Designing a minibinder against a Micromonospora anti-sigma factor antagonist

The surface our binder covers is formed by two helical stretches and their adjoining loops, where small hydrophobic side chains lie among arginines. It belongs to an anti-sigma factor antagonist from an unclassified Micromonospora. Every structure and every change in binding you will meet here is computed; none is measured.

Here is the target: MGQHGDRLHIQLDVRDEMTEVRVVGEIDVASVGELRAALWAAPARPVLRVDLSGVRLLSAAGVRTLLAARLRVRARGGELVLADPDPVVARVLRVTGVHRVVPVQVGGVPAACRRSDLVACA

And here is the starting binder, 64 residues long: MSKKEELRELYEKLEKLLEKVKGNPKKKRFLKNMIDILADELLEEDRGGIDIKGFWEFVQEELQ

Structure prediction before any mutation:
């Protein structure tokens, strides 16, 4: 009972220009299948935006899944973007190098955004 | 020393730290996650994204 998705909640919001995937909980070996299923179910759009603001743990399996999702999204002509990771998750993204290949947005600001709040799309 | 050899040394260092934090579930979980990340990198030939110095600094900060 308690392990089949109780630790991770995922919601998709599909629009013409982007799909937003809001993730809440812990992304670990037990839950990462749900994340993969959601990312793979997302229809092709110019942007696949993964909102990490509710994520408290990003495991190795999660990192691998995000990198695999990036490759798939780019093969379909889109861009994977990560949004609003907390400081610990942001640190994981940085030390693993994910931030170099998957843009990370802070403050929910799109590409045409306030300079002071923007972490450059590096 | 090659990056792969440096990653192996870091992996071994973290495994030794795991013995020291057995009594702290939160630190143990964090450290196991970091070890798993290193294990994945060691198995992947083309991944190559880990900042070894930054990784170690992060682990040290979180285990304080």
């Amino acid at each position: 009972m308690g392990q089949h998705g109780d630790r991770l909640h995922i919601q998709l919001d599909v629009r013409d220009e982007m799909t937003e995937v809001r993730v809440v909980g812990e992304i670990d070996v037990a839950s990462v299948g749900e994340l993969r299923a959601a990312l793979w179910a997302a229809p092709a759009r110019p942007v696949l935006r993964v909102d990490l603001s509710g994520v408290r743990l990003l495991s190795a399996a999660g990192v691998r899944t995000l990198l695999a999702a990036r490759l798939r999204v780019r093969a379909r002509g889109g861009e994977l973007v990560l949004a609003d990771p907390d400081p610990v998750v942001a640190r994981v993204l940085r030390v693993t190098g994910v931030h170099r290949v998957v843009p990370v947005q802070v403050g929910g600001v799109p590409a045409a955004c306030r300079r002071s709040d923007l972490v450059a799309c590096a | 020393m090659s990056k792969k050899e440096e990653l192996r040394e870091l992996y071994e260092k973290l495994e030794k730290l795991l013995e020291k934090v057995k009594g702290n579930p939160k630190k143990k979980r964090f450290l196991k996650n970091m070890i798993d990340i290193l294990a994945d990198e060691l198995l992947e030939e083309d991944r190559g994204g880990i900042d070894i110095k930054g990784f170690w600094e992060f682990v040290q900060e979180e285990l304080q």

The binder's second helix lies against the target's L58 to R64, its third helix faces the target's R91 to V95, and the loop between them passes the target's G97. Mutations are always in the binder, and each mutant is built on, and compared with, the best design so far.

1. We begin with D36E, I37V and E61Y together. D36 grazes the target's A60, I37 rests on its A60 and T96, and E61 forms a salt bridge with its R91. Predicted binding is far weaker, and we keep the starting design. The mutant has no reliable pose, so we cannot read new contacts or assign blame.

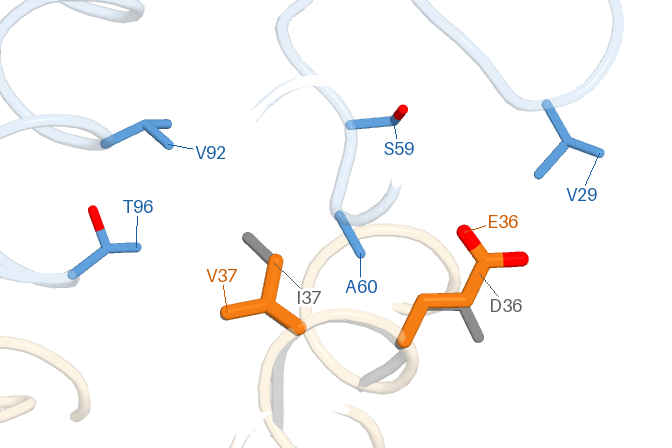
I37V and D36E laid onto the earlier pose near the target's S59, A60 and T96, with old side chains gray, new ones orange and target residues blue. Here and below, any dashes link polar atoms that lie close in one sampled model; some don't hold up in repeat predictions, and the text doesn't count them.

2. Now take E61Y alone, replacing the third-helix glutamate that pairs with the target's R91. This mutant ranks worse and is set aside. The tyrosine finds no lasting contact, and the likely cost is the loss of a negative charge near that arginine.

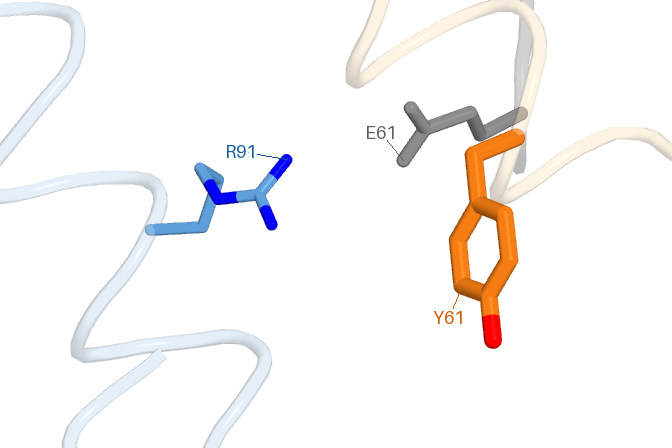
E61Y beside the target's R91.

3. On the same helix, F58L replaces a ring that lies against the target's R91, V92 and V95. Computed binding goes down, so F58 stays. Leucine still touches R91 and V92, and the binder's E62 picks up the target's V88, but the contact with V95 is gone, which may explain the decline.

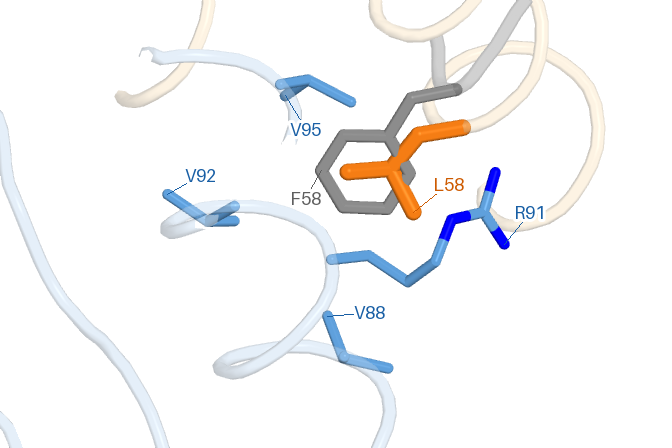
F58L with the target's V88, R91, V92 and V95.

4. We move to the binder's loop with E45G, G48Y and G49S. Neither E45 nor G48 holds a steady contact, while the backbone of G49 hydrogen-bonds to the target's G97 and R100. The mutant is predicted to bind far better, and all three mutations are carried forward. Y48 settles on the target's V63 and T96, S49 makes backbone hydrogen bonds with its T96 and G97, and G45 stays clear. The binder's F58 also reaches the target's V88. A ring covering surface that glycine left bare is an attractive explanation, though the mutations arrive together and we cannot divide the credit.

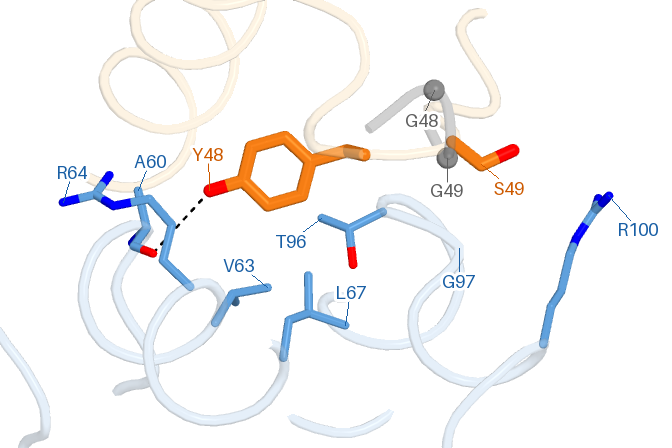
G48Y and G49S with the target's V63, T96, G97 and R100.

5. Staying in the loop, we have Y48N, I50V and D51N. Y48 sits on the target's V63 and T96, I50 brushes its V95 and T96, and D51 bonds to its V95, backbone to backbone. The combination is predicted to be severely damaging and is dropped. V50 and N51 keep their predecessors' contacts, but N48 has no steady partner. The binder also loses the hydrogen bonds from N33 to the target's A60 and from S49 to its T96. I suspect the missing ring, although this mutant does not isolate it.

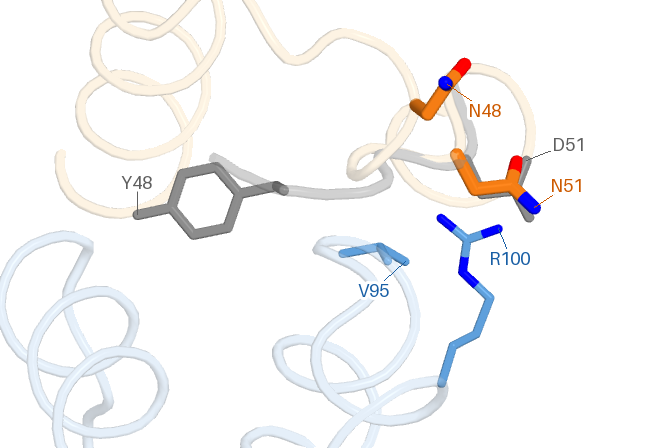
Y48N and D51N near the target's V95 and R100, with the old binder laid onto the new pose.

6. G54E adds a side chain to the third helix, where glycine only skims the target's R91 and V95. Predicted binding is weaker, so the glycine remains. The glutamate brushes those residues and R94 without forming a salt bridge, and the binder's D51 loses its backbone bond to V95. Perhaps a side chain here disturbs the neighboring loop.

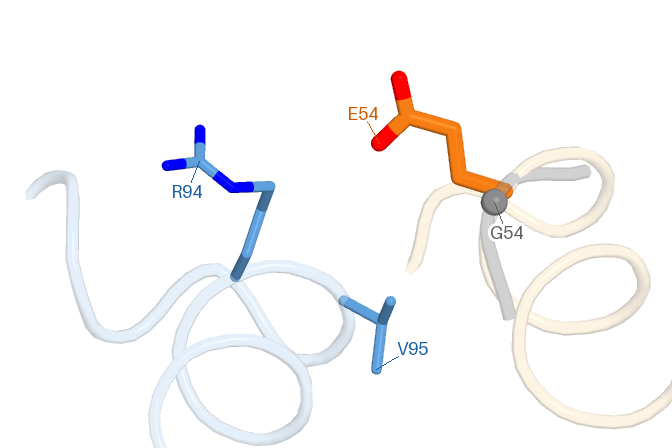
G54E near the target's R94 and V95.

7. E62Q removes the charge from a residue that just grazes the target's V88. Computed binding is essentially unchanged, and we keep E62. Glutamine grazes V88 in the same way, so the charge seems to do little in this design. The binder's N33 loses its hydrogen bonds to the target's L58 and A60 backbone, at no evident cost.

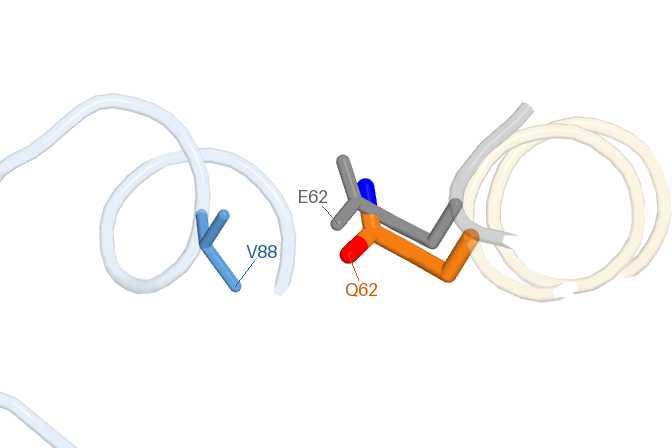
E62Q beside the target's V88.

8. Y48F takes the hydroxyl off the loop ring that covers the target's V63 and T96. The mutant is predicted to bind worse, and tyrosine stays. Yet phenylalanine keeps both contacts and adds the target's R64 and L67, so the contacts do not explain the result. Possibly the ring's tip lies in surroundings that suit a polar group.

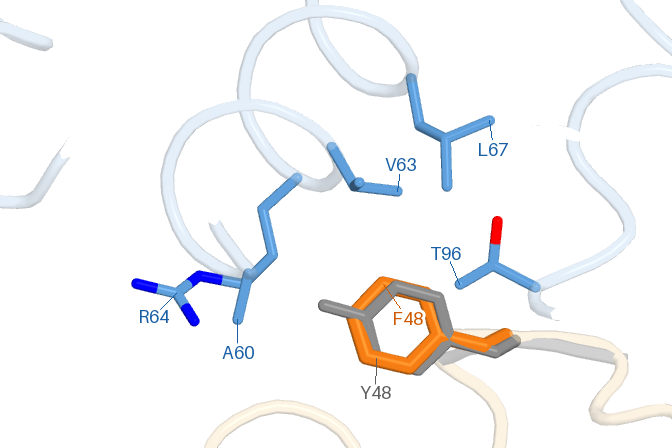
Y48F with the target's V63, R64, L67 and T96.

9. F58E puts an acid in place of the ring that now spans the target's V88, R91, V92 and V95. Predicted binding is stronger, and this becomes the best design so far. E58 lies along R91, R94 and V95 and forms salt bridges with both arginines. Elsewhere, the binder's Y48 reaches the target's R64, S49 bonds to its R100 and E62 meets its R91, while D51 loses its backbone bond to V95. A site that looked hydrophobic is rimmed with positive charge, and glutamate seems to satisfy that rim while still touching V95.

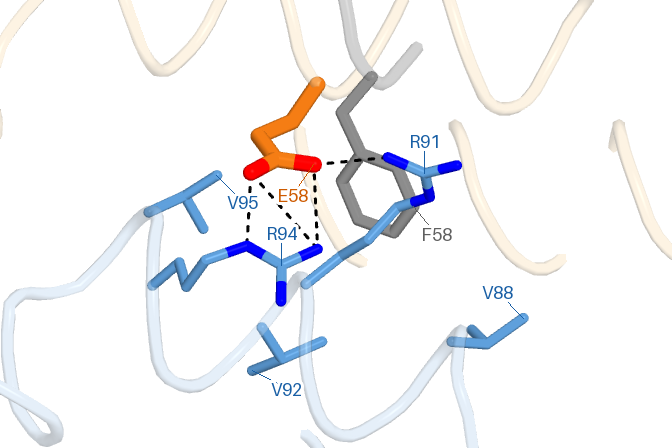
F58E with the target's V88, R91, V92, R94 and V95.

10. E61D shortens the acid that forms a salt bridge with the target's R91 one helical turn along. The mutation is predicted to be tolerated, without a gain, so we retain E61. Aspartate hardly reaches R91, while the binder's Y48 gains a hydrogen bond to the target's A60 backbone. Set beside E61Y, this suggests that a nearby negative charge may be enough, particularly with E58 already holding R91.

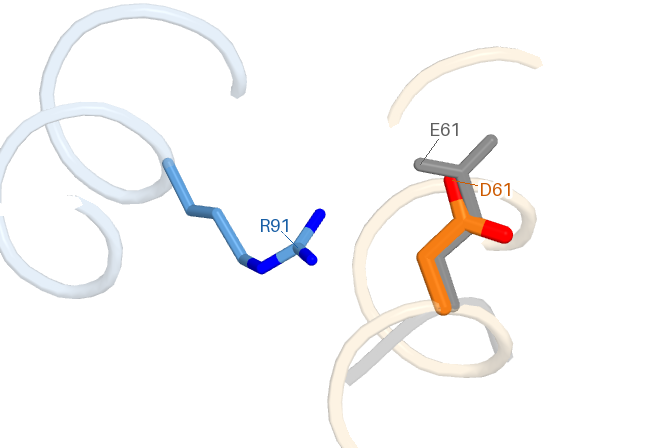
E61D beside the target's R91.

11. N33K, D40Q and E62P involve both contacting helices. N33 touches the target's L57 and hydrogen-bonds to its L58 backbone, while D40 and E62 form salt bridges with its R64 and R91, respectively. Computed binding falls steeply, and the mutant is discarded. No trustworthy pose emerges. Removing acids and adding a lysine opposite arginines could be responsible, as could proline in a helix; we cannot separate these.

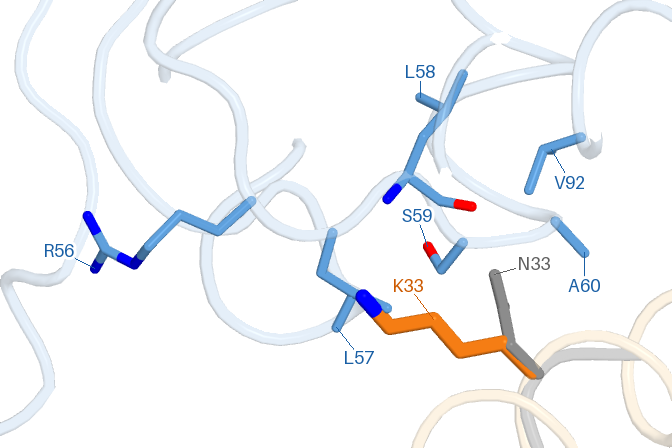
N33K laid onto the earlier pose near the target's L57, L58, S59 and A60.

12. E62N alone swaps in a short amide for the glutamate that now lies against the target's R91 and pairs with its charge. This ranks worse, so E62 is kept. Asparagine still touches R91 but cannot form the salt bridge. Why was E62Q harmless? Probably because E62 had no such bridge to lose before F58E.

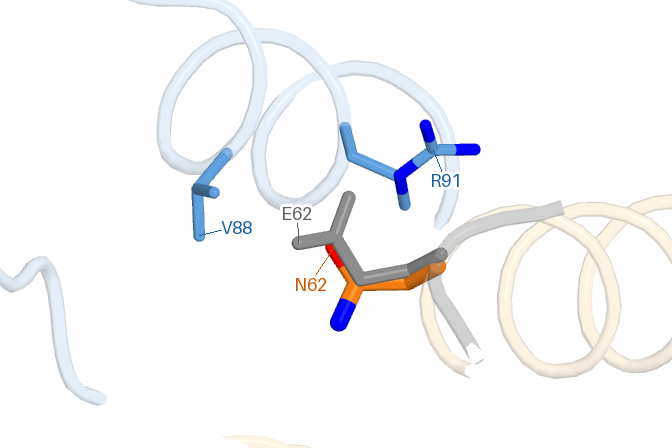
E62N with the target's V88 and R91.

13. Next come R29K, E44R and E61D. R29 rests on the target's L57, E44 has no steady partner, and E61 pairs with the target's R91. Predicted binding stays about level, and none is adopted. K29 forms a salt bridge with the target's E26, R44 lies against its like-charged R64, and D61 only brushes R91. The binder's F30, M34 and I37 gain contacts with the target's V88, V95 and V92, while E58 stops lying against R94. Gains and losses may simply cancel.

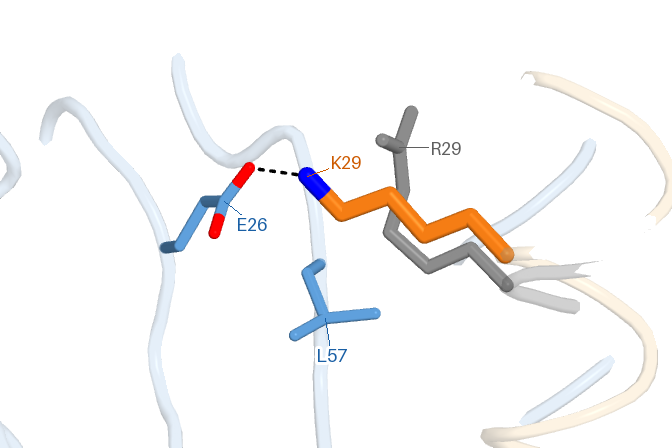
R29K with the target's E26 and L57.

14. Consider D40E, S49R and F55Y. D40 pairs with the target's R64, S49 hydrogen-bonds to its T96 and R100, and F55 lies on its V95. The mutant is predicted to bind worse and is left behind. E40 and Y55 preserve the old contacts, but R49 gives up the hydrogen bonds and merely grazes R100. The binder's R47 and Y48 also leave the target's R64. A long, positive side chain beside R100 may unsettle the loop, though the other mutations could contribute.

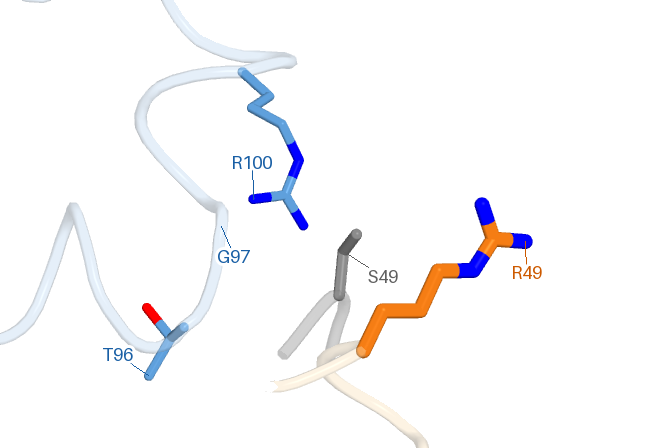
S49R with the target's T96, G97 and R100.

15. In L31V, E44R and E58L, the first two positions have no steady contact, while E58 bridges the target's R91 and R94 and touches its V95. Computed binding goes down, and we stay with the best design so far. V31 and R44 make no lasting contact. L58 of the binder touches the target's R91 and V92 but lacks the salt bridges and the V95 contact. That seems the likeliest cause, and backbone bonds regained in the binder's loop evidently do not compensate.

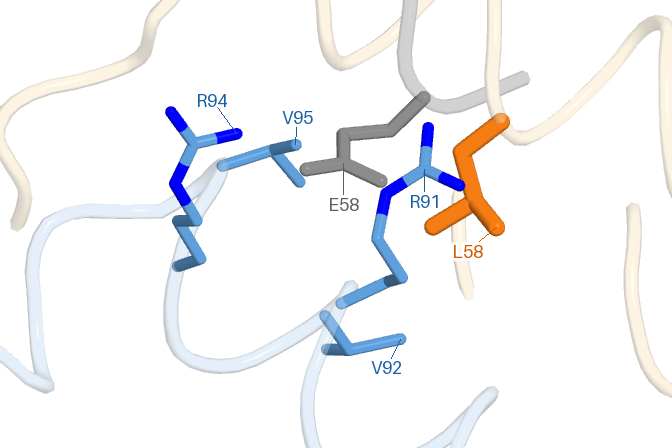
E58L with the target's R91, V92, R94 and V95.

16. E58M, on its own, puts a flexible, uncharged side chain in place of the glutamate that engages the target's R91, R94 and V95. Predicted binding is far weaker, so E58 stays. Methionine lies against V88, R91 and V92, with no salt bridges and no hold on V95. The contacts that Y48, S49 and E62 gained with F58E vanish, and the backbone bond from D51 returns. The acid at 58 therefore appears to shape the wider interface as well.

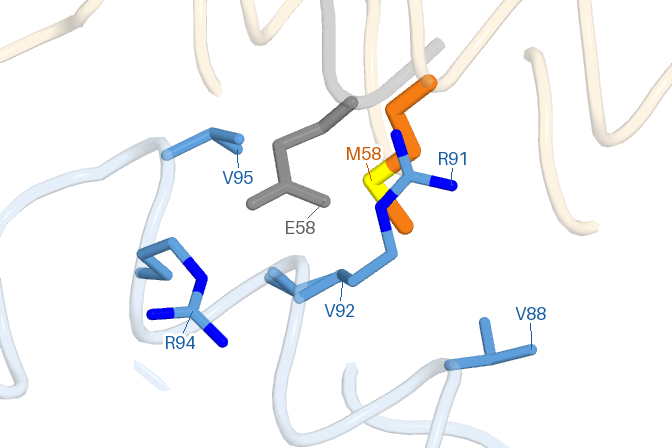
E58M with the target's V88, R91, V92, R94 and V95.

The best design overall is mutant 9, carrying E45G, G48Y, G49S and F58E. It is predicted to bind far better than the start, and its modelled interface is confident.

Here is its sequence: MSKKEELRELYEKLEKLLEKVKGNPKKKRFLKNMIDILADELLEGDRYSIDIKGFWEEVQEELQ

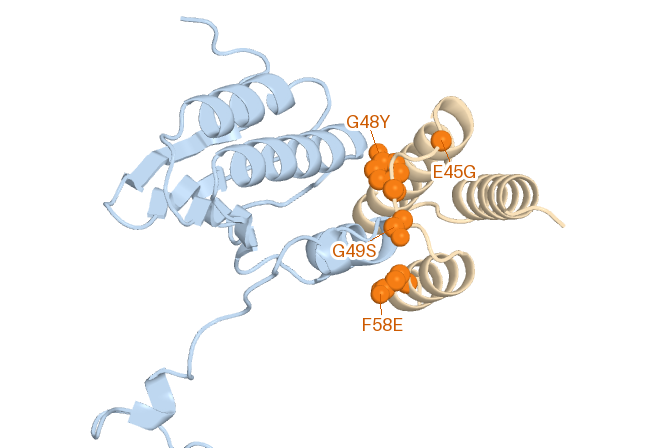
The whole final complex, with the target pale blue, the binder pale orange and side chains that differ from the start as orange spheres.

So what does this target want? The predictions favor acids on the binder's third helix, facing the target's R91 and R94. Glutamate at 58 is the clearest case, ranking above phenylalanine, leucine and methionine. With it in place, position 62 prefers glutamate to asparagine, and 61 accepts either acid. In the binder's loop, the predictions favor tyrosine at 48, over the target's V63, R64 and T96, and a small residue such as serine at 49, bonding to its T96 and R100.

The binder's N33, I37, D40 and F55 complete the modelled interface, offering an amide to the target's L58 backbone, a hydrophobic side chain to A60 and T96, an acid to R64 and a ring to V95. These are never changed alone, so their individual worth is less certain.

The predictions argue against leucine or methionine at 58, tyrosine at 61, glutamate at 54 and phenylalanine at 48. More tentatively, they argue against asparagine at 48, arginine at 49, and removing several acids that face the target's arginines at once.